# Mutations in a nanobody designed against the P2 subunit of phenol 2-monooxygenase

A threonine flanked by two isoleucines lies on a strand of the target, the P2 subunit of Pseudomonas phenol 2-monooxygenase, offering a hydroxyl group amid hydrophobic side chains. The binder is a nanobody of 117 residues. All structures and all gains or losses in binding described here are computed, and none has been checked by experiment.

Target sequence: MSLVFIVLQDNDNARYLVEGIVEDNPQAKVLHQPALIRIEAENRLEIRRDTMEEKFGRTWDVQEMLVDVITIGGNVDEDEERFVLEWKN

Starting nanobody sequence: EVQLVESGGGLVQTGGSLRLSCTASGSSISDLSMGWYRQVPGTQYELVAGILILDYIVYEDSVKGRFTISRDNAKNTLYLQMNSLKPEDTGMYYCAGYSESTEELSWGQGTQVTVSS

Numbering runs sequentially along each chain, without an antibody scheme. The threonine is target Thr71, which initially hydrogen-bonds to the nanobody's Ser33 in CDR1. CDR2 lies against target Ile72, Val76 and Trp87, CDR3 against Phe5, Leu36, Arg38 and Ile70, and the framework against Gln9, Val67 and Val69.

Every mutation is in the nanobody. Each mutant is built on and compared with the reference, the best design up to that point.

## Leucine in place of Tyr59, isoleucine in place of Leu105

This mutant's predicted affinity is lower than that of the reference, the starting design. In CDR3, Leu105 rests on target Leu36 and Ile70, whereas isoleucine, which branches nearer the backbone, reaches only Ile70. Tyr59 in CDR2 loses its marginal contact with target Gln63, and framework Asp61 also leaves that residue. Either loss could matter.

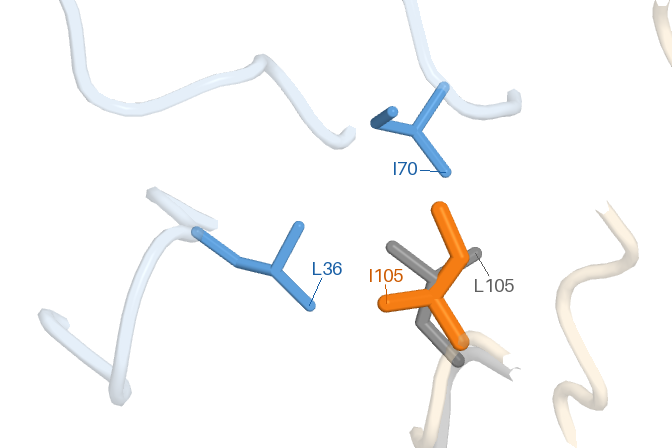
Isoleucine in place of Leu105 beside target Leu36 and Ile70, with the old side chain gray, the new one orange and target residues blue. Only one of the repeated predictions is pictured each time, with dashes for its possible hydrogen bonds; the text follows the consensus of the predictions, so the two can differ.

## Tryptophan in place of Leu52, serine in place of Ile53, tyrosine in place of Glu100

With the reference as the baseline, these mutations lower computed affinity. Trp52 spreads from target Thr71 across Leu66 and Val69 to Ile72, and hydrogen-bonds to the Ile70 backbone. However, Ser53 only grazes target Ile72, where isoleucine packs. Tyr100 keeps target Phe5 but cannot form the salt bridge to Arg38, which now hydrogen-bonds to the nanobody's Tyr98. Added contact does not guarantee improvement.

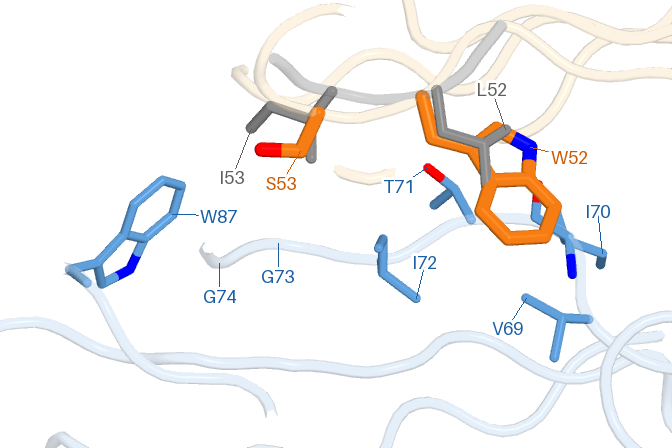
Tryptophan in place of Leu52 and serine in place of Ile53, near target Ile70, Thr71 and Ile72.

## Phenylalanine in place of Leu54, isoleucine in place of Tyr98

What this pair does to predicted binding is weaken it greatly, leaving no reliable pose. In the reference, Leu54 in CDR2 touches target Trp87, and Tyr98 in CDR3 spans target Val7, Leu36, Ile70 and Thr71. Isoleucine may be too short to cover that patch.

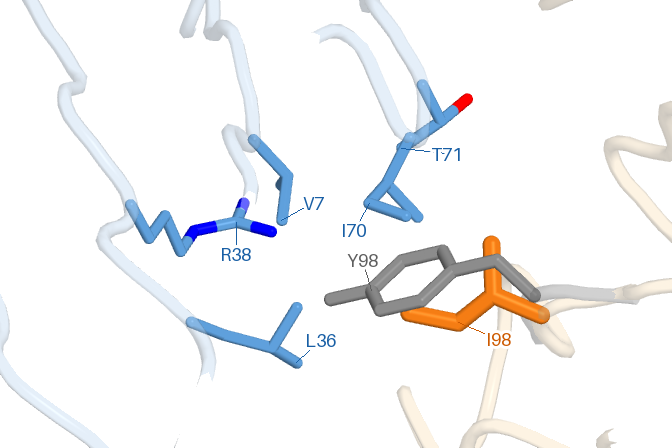
Isoleucine in place of Tyr98, overlaid on the reference pose near target Val7, Leu36 and Ile70.

## Histidine in place of Ser33, valine in place of Tyr56

These mutations seem highly unfavorable to modeled binding, and the mutant's position is uncertain. Histidine puts a ring where a small hydroxyl meets target Thr71, while valine removes the CDR2 ring that lies on target Ile72 and Val76. Both crowding and lost packing are plausible.

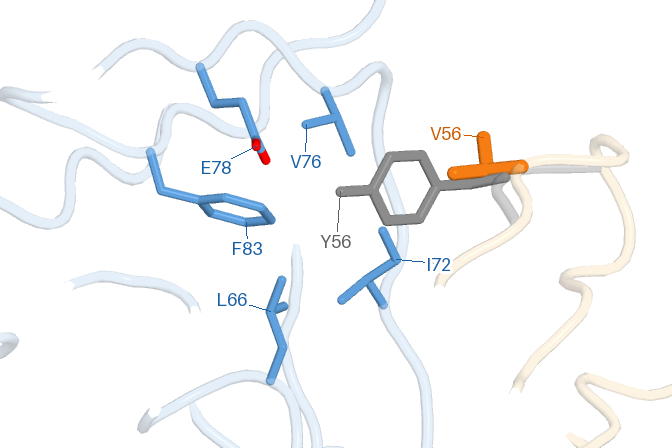
Valine in place of Tyr56, overlaid on the reference pose near target Ile72 and Val76.

## Aspartate in place of Ser99, leucine in place of Glu100

Modeling suggests that the nanobody gains affinity with these CDR3 mutations, and the mutant becomes the reference. Leu100 still packs against target Phe5, a natural partner for a nonpolar side chain, but gives up the salt bridge to Arg38. Position 99 has no lasting contact before or after, so the contacts leave the gain unexplained.

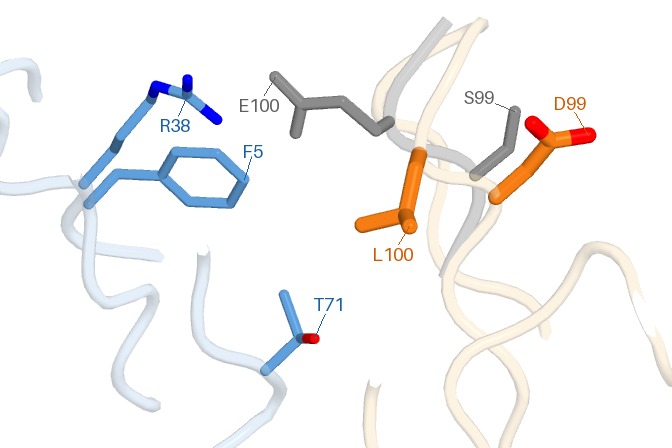
Aspartate in place of Ser99 and leucine in place of Glu100, near target Phe5 and Arg38.

## Asparagine in place of Tyr56, valine in place of Tyr59, tryptophan in place of Leu105

Under these mutations, predicted binding is much worse, with no dependable pose. Small, polar asparagine probably cannot replace the ring of Tyr56 on target Ile72 and Val76, and tryptophan may overfill the space beside target Leu36 and Ile70. Tyr59 has only a slight contact with target Gln63 to lose.

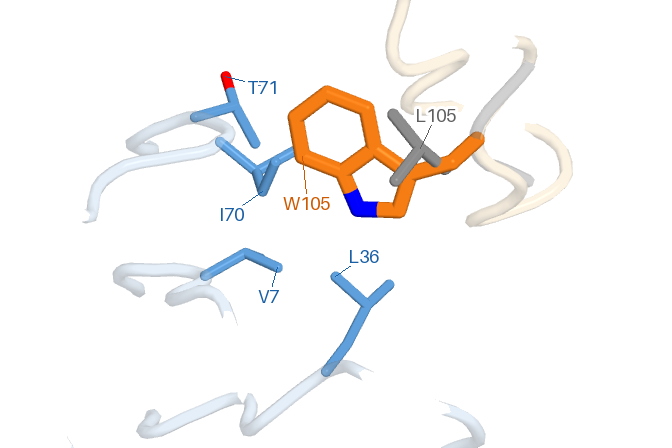
Tryptophan in place of Leu105, overlaid on the reference pose near target Leu36 and Ile70.

## Arginine in place of Tyr59 and of Tyr98

This mutant's computed affinity appears far below that of the reference, and its placement is unresolved. Tyr98 covers target Val7, Ile70 and Thr71, a largely nonpolar surface that would poorly compensate a buried charge. The mutation at position 59, near target Gln63, may also contribute.

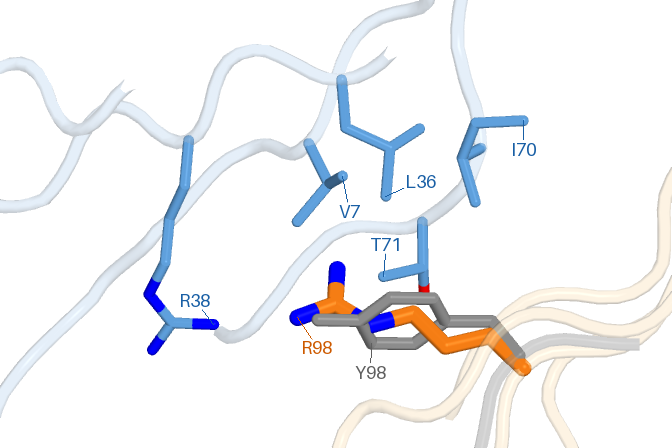
Arginine in place of Tyr98, overlaid on the reference pose near target Val7, Ile70 and Thr71.

## Leucine in place of Ser33, phenylalanine in place of Tyr98

Relative to the reference, this pair sharply lowers predicted affinity and yields no trustworthy pose. Phenylalanine keeps the ring of Tyr98 and lacks only its hydroxyl, whereas leucine adds bulk and cannot hydrogen-bond to target Thr71. Position 33 is the likelier cause, though neither mutation is tested alone.

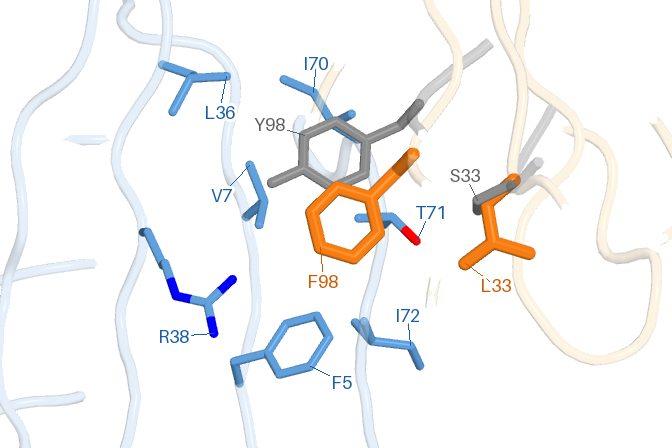
Leucine in place of Ser33 and phenylalanine in place of Tyr98, near target Ile70 and Thr71.

## Asparagine in place of Ser33, tyrosine in place of Ile53

The expected effect on binding is a severe weakening. Asn33 keeps the hydrogen bond to target Thr71 and adds packing there, so that bond alone is not enough. In CDR2, Tyr53 retains target Gly73 and Trp87 but loses Ile72. Either larger side chain may strain the fit along the strand.

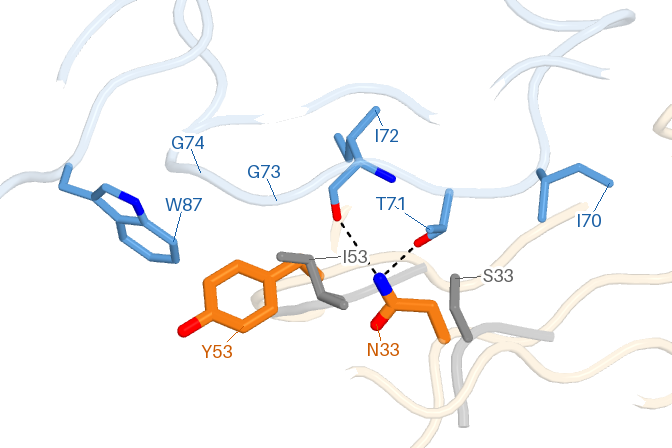
Asparagine in place of Ser33 and tyrosine in place of Ile53, near target Thr71, Ile72 and Trp87.

## Arginine in place of Ser30, asparagine in place of Ile53, arginine in place of Thr102

These mutations seem favorable to predicted binding, and all three enter the reference. Asn53 trades packing on target Ile72, Gly73 and Trp87 for a hydrogen bond to the Ile72 backbone, plausibly because an amide suits an exposed strand edge. Nearby, Leu54 gains target Gly74 and Leu52 loses Ile72. Positions 30 (CDR1) and 102 (CDR3) have no persistent contact before or after, but an indirect contribution remains possible.

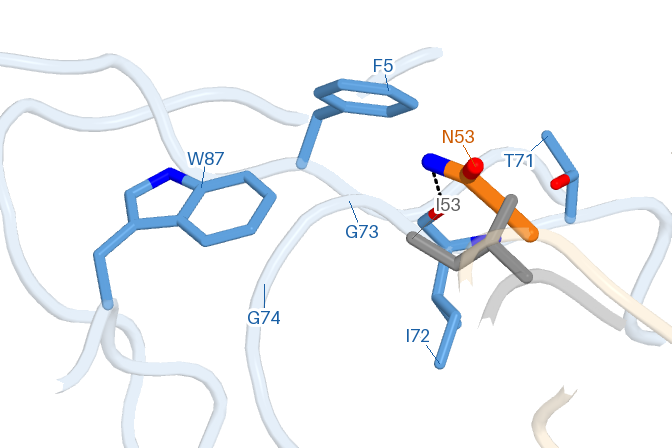
Asparagine in place of Ile53, near target Ile72, Gly73 and Trp87.

## Tyrosine in place of Leu52, phenylalanine in place of Leu54

Modeling suggests that the nanobody loses much of its affinity, and no convincing pose emerges. Leu52 only brushes target Val69, Ile70 and Thr71, while Leu54 sits against target Gly74 and Trp87. Two added rings may be more than this part of CDR2 can accommodate.

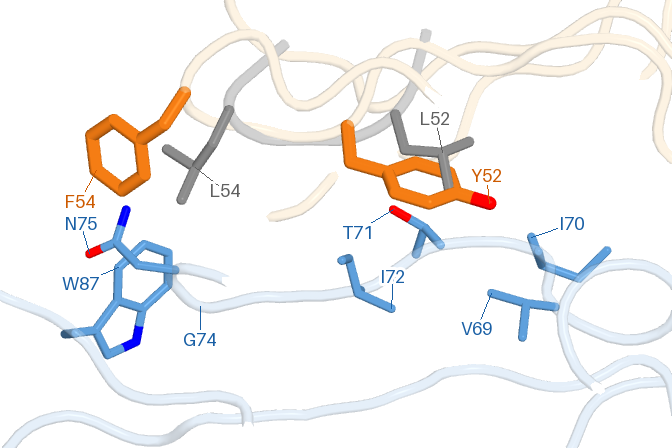
Tyrosine in place of Leu52 and phenylalanine in place of Leu54, near target Thr71, Gly74 and Trp87.

## Asparagine in place of Leu52, arginine in place of Tyr59

With this pair, computed binding is far worse and the pose is doubtful. Asparagine brings polarity close to target Val69 and Ile70. Tyr59 now hydrogen-bonds to target Gln63 through its backbone, which arginine could also do, so the contacts offer no clear explanation.

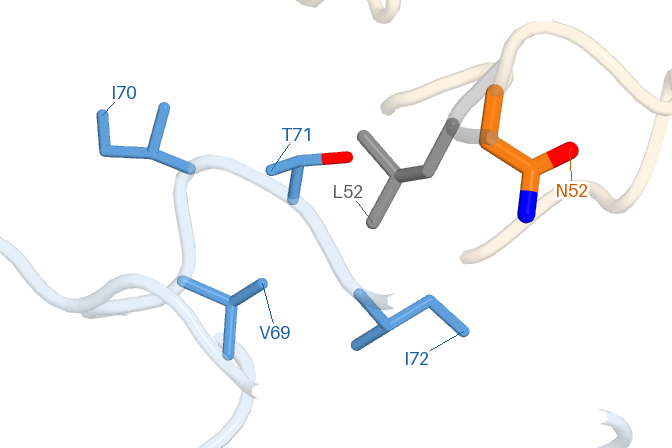
Asparagine in place of Leu52, overlaid on the reference pose near target Val69, Ile70 and Thr71.

## Methionine in place of Ser33, glutamine in place of Leu54, histidine in place of Tyr56

The mutant's predicted affinity is much lower than that of the reference, and it cannot be placed reliably. Tyr56 here packs on target Ile72, Val76 and Phe83 and hydrogen-bonds to Glu78, a combination that the shorter histidine may not reach. Methionine also removes the hydroxyl facing target Thr71, and glutamine brings polarity beside Trp87.

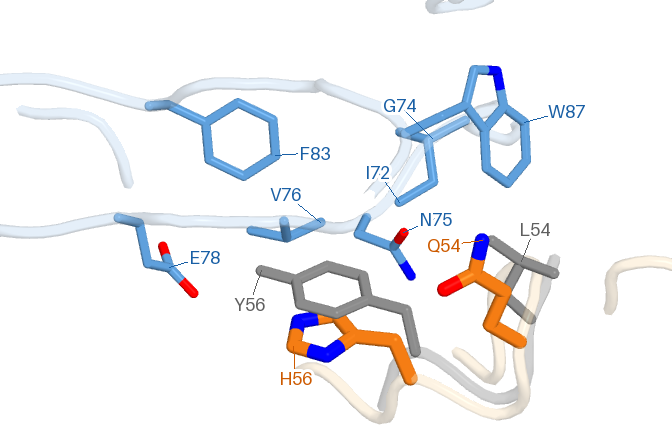
Glutamine in place of Leu54 and histidine in place of Tyr56, overlaid on the reference pose near target Val76, Glu78 and Trp87.

## Asparagine in place of Leu54, arginine in place of Tyr56, glutamine in place of Glu103

Against the reference baseline, these mutations greatly reduce modeled affinity. Arg56 forms a salt bridge with target Glu78 and contacts Gln63 and Leu66, but abandons Ile72, Val76 and Phe83. Asn54 leaves target Gly74 and Trp87. In CDR3, neutral Gln103 loses the glutamate's salt bridge to target Arg38 and hydrogen bond to Gln33. Framework Tyr37 and Tyr45 lose their hydrogen bonds to target Val69 and Gln9 while forming or neighboring new contacts, which suggests that the whole nanobody shifts.

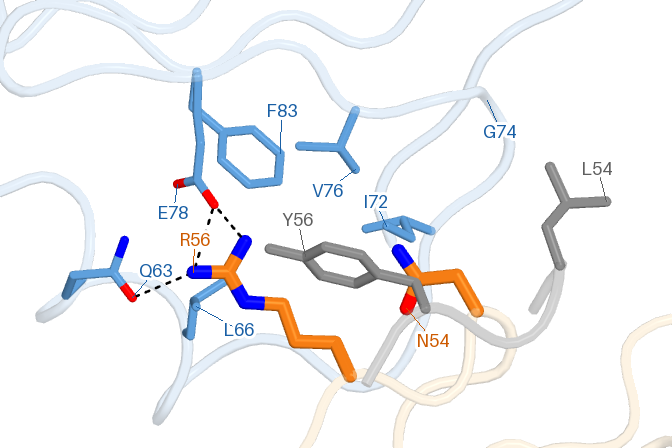
Asparagine in place of Leu54 and arginine in place of Tyr56, near target Gln63, Val76 and Glu78.

## Tryptophan in place of Tyr56, aspartate in place of Tyr59

What these mutations do to computed binding is weaken it markedly, with no credible pose. Tryptophan is aromatic but broader than tyrosine, and lacks its hydroxyl for target Glu78. Aspartate removes a second ring and adds a charge near target Gln63. Their effects cannot be separated.

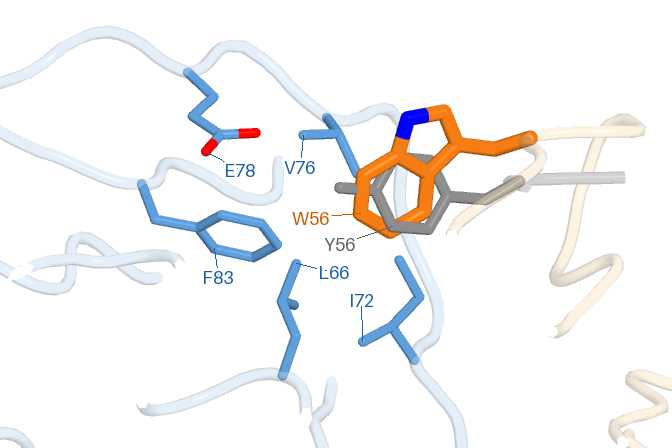
Tryptophan in place of Tyr56, near target Ile72, Val76, Glu78 and Phe83.

## Histidine in place of Leu100, aspartate in place of Glu103

This pair seems unfavorable to predicted binding. Leu100 only skims target Thr71 in this reference, whereas histidine hydrogen-bonds to it and packs on it and Phe5. Asp103 keeps the salt bridge to target Arg38 but loses Gln33, probably because it is one carbon shorter. Leu54 also loses target Gly74. The losses may outweigh the new contacts.

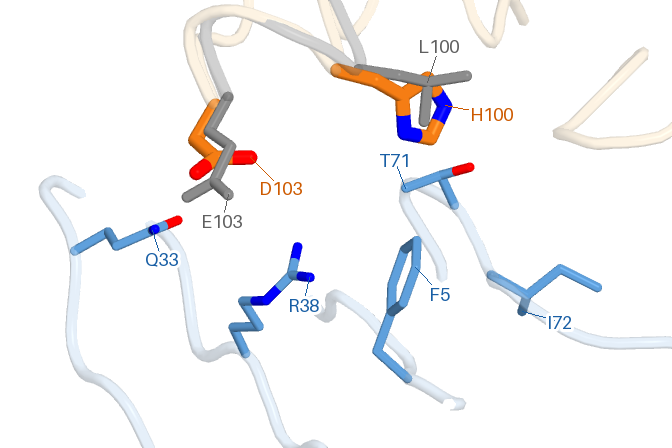
Histidine in place of Leu100 and aspartate in place of Glu103, near target Gln33, Arg38 and Thr71.

## Serine in place of Leu54, leucine in place of Asp55

Modeling suggests that the nanobody gains affinity, and both CDR2 mutations are carried forward. Ser54 gives up target Gly74 and Trp87, but Leu55 takes over the packing on Trp87 from a position where aspartate has no stable contact. Ser33 and Leu52 also gain packing on target Thr71. Moving the leucine one position along may let the loop settle more closely.

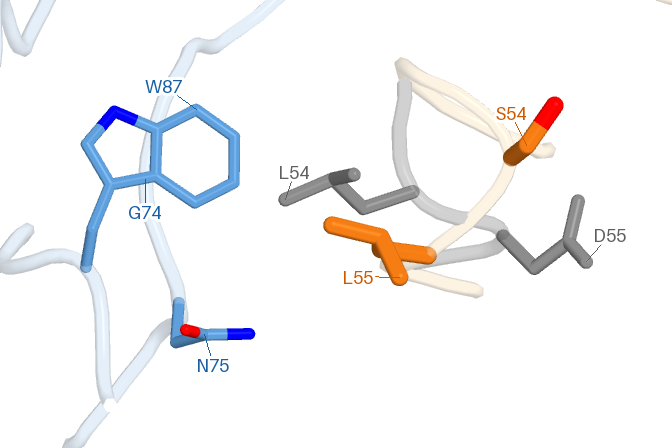
Serine in place of Leu54 and leucine in place of Asp55, near target Gly74 and Trp87.

## Phenylalanine in place of Ser33, tyrosine in place of Leu105

Under these mutations, expected binding is much worse, and the arrangement of the complex is uncertain. Ser33 both packs against and hydrogen-bonds to target Thr71, and Leu105 fits against target Leu36 and Ile70. Neither site may have room for a ring.

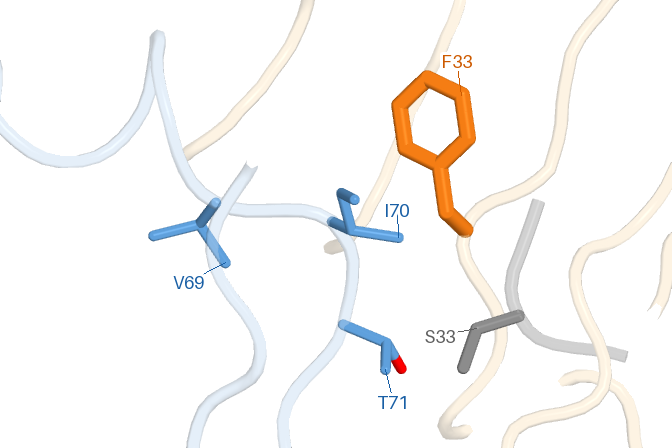
Phenylalanine in place of Ser33, near target Val69, Ile70 and Thr71.

## Threonine in place of Ser33, tryptophan in place of Leu52, asparagine in place of Glu103

This mutant's predicted affinity falls far below that of the reference, without a dependable pose. Threonine keeps a hydroxyl, but its methyl group and the bulky Trp52 may compete for space at target Thr71. Asparagine also removes the charge that pairs with target Arg38.

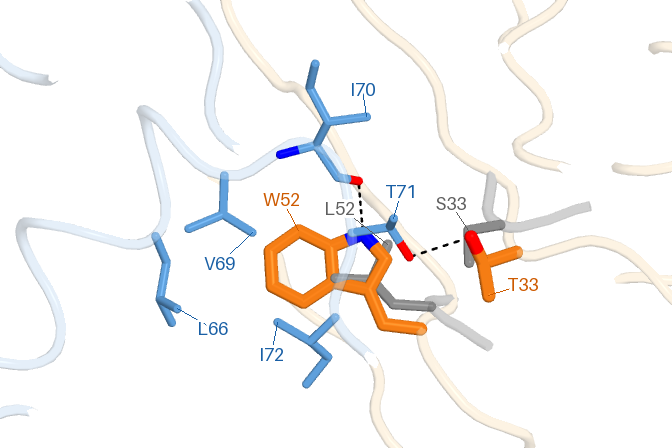
Threonine in place of Ser33 and tryptophan in place of Leu52, near target Ile70, Thr71 and Ile72.

## The final design and what the target favors

The best design carries Arg30, Asn53, Ser54, Leu55, Asp99, Leu100 and Arg102. It is predicted to bind far better than the starting nanobody, and its interface is modeled with confidence.

Final nanobody sequence: EVQLVESGGGLVQTGGSLRLSCTASGSSIRDLSMGWYRQVPGTQYELVAGILNSLYIVYEDSVKGRFTISRDNAKNTLYLQMNSLKPEDTGMYYCAGYDLSREELSWGQGTQVTVSS

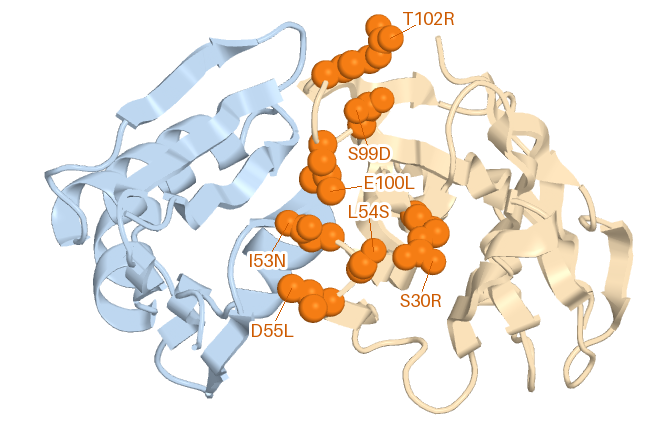
The whole final complex, with the target pale blue, the nanobody pale orange and side chains that differ from the start as orange spheres.

Because mutations always come in groups, preferences at single positions are inferences. The predictions favor a small hydroxyl, Ser33, at target Thr71, with Leu52 alongside. They favor Tyr98 and Leu105 over the hydrophobic patch around target Leu36 and Ile70, and Tyr56 to cover target Ile72, Val76 and Phe83 while reaching Glu78.

Around this core, the models prefer an amide at position 53 for the target's Ile72 backbone, a leucine at 55 for Trp87 with serine at 54, and a full-length glutamate at 103 for Gln33 and Arg38. Framework Tyr37, Tyr45 and Leu47 supply hydrogen bonds to target Val69, Gln9 and Val67.

The predictions argue against enlarging Ser33, putting rings at 52, 54 or 105, and shortening or neutralizing Glu103. Every mutant that replaces Tyr56, Tyr59 or Tyr98 also fares worse, and new polar contacts do not rescue those that give up established packing.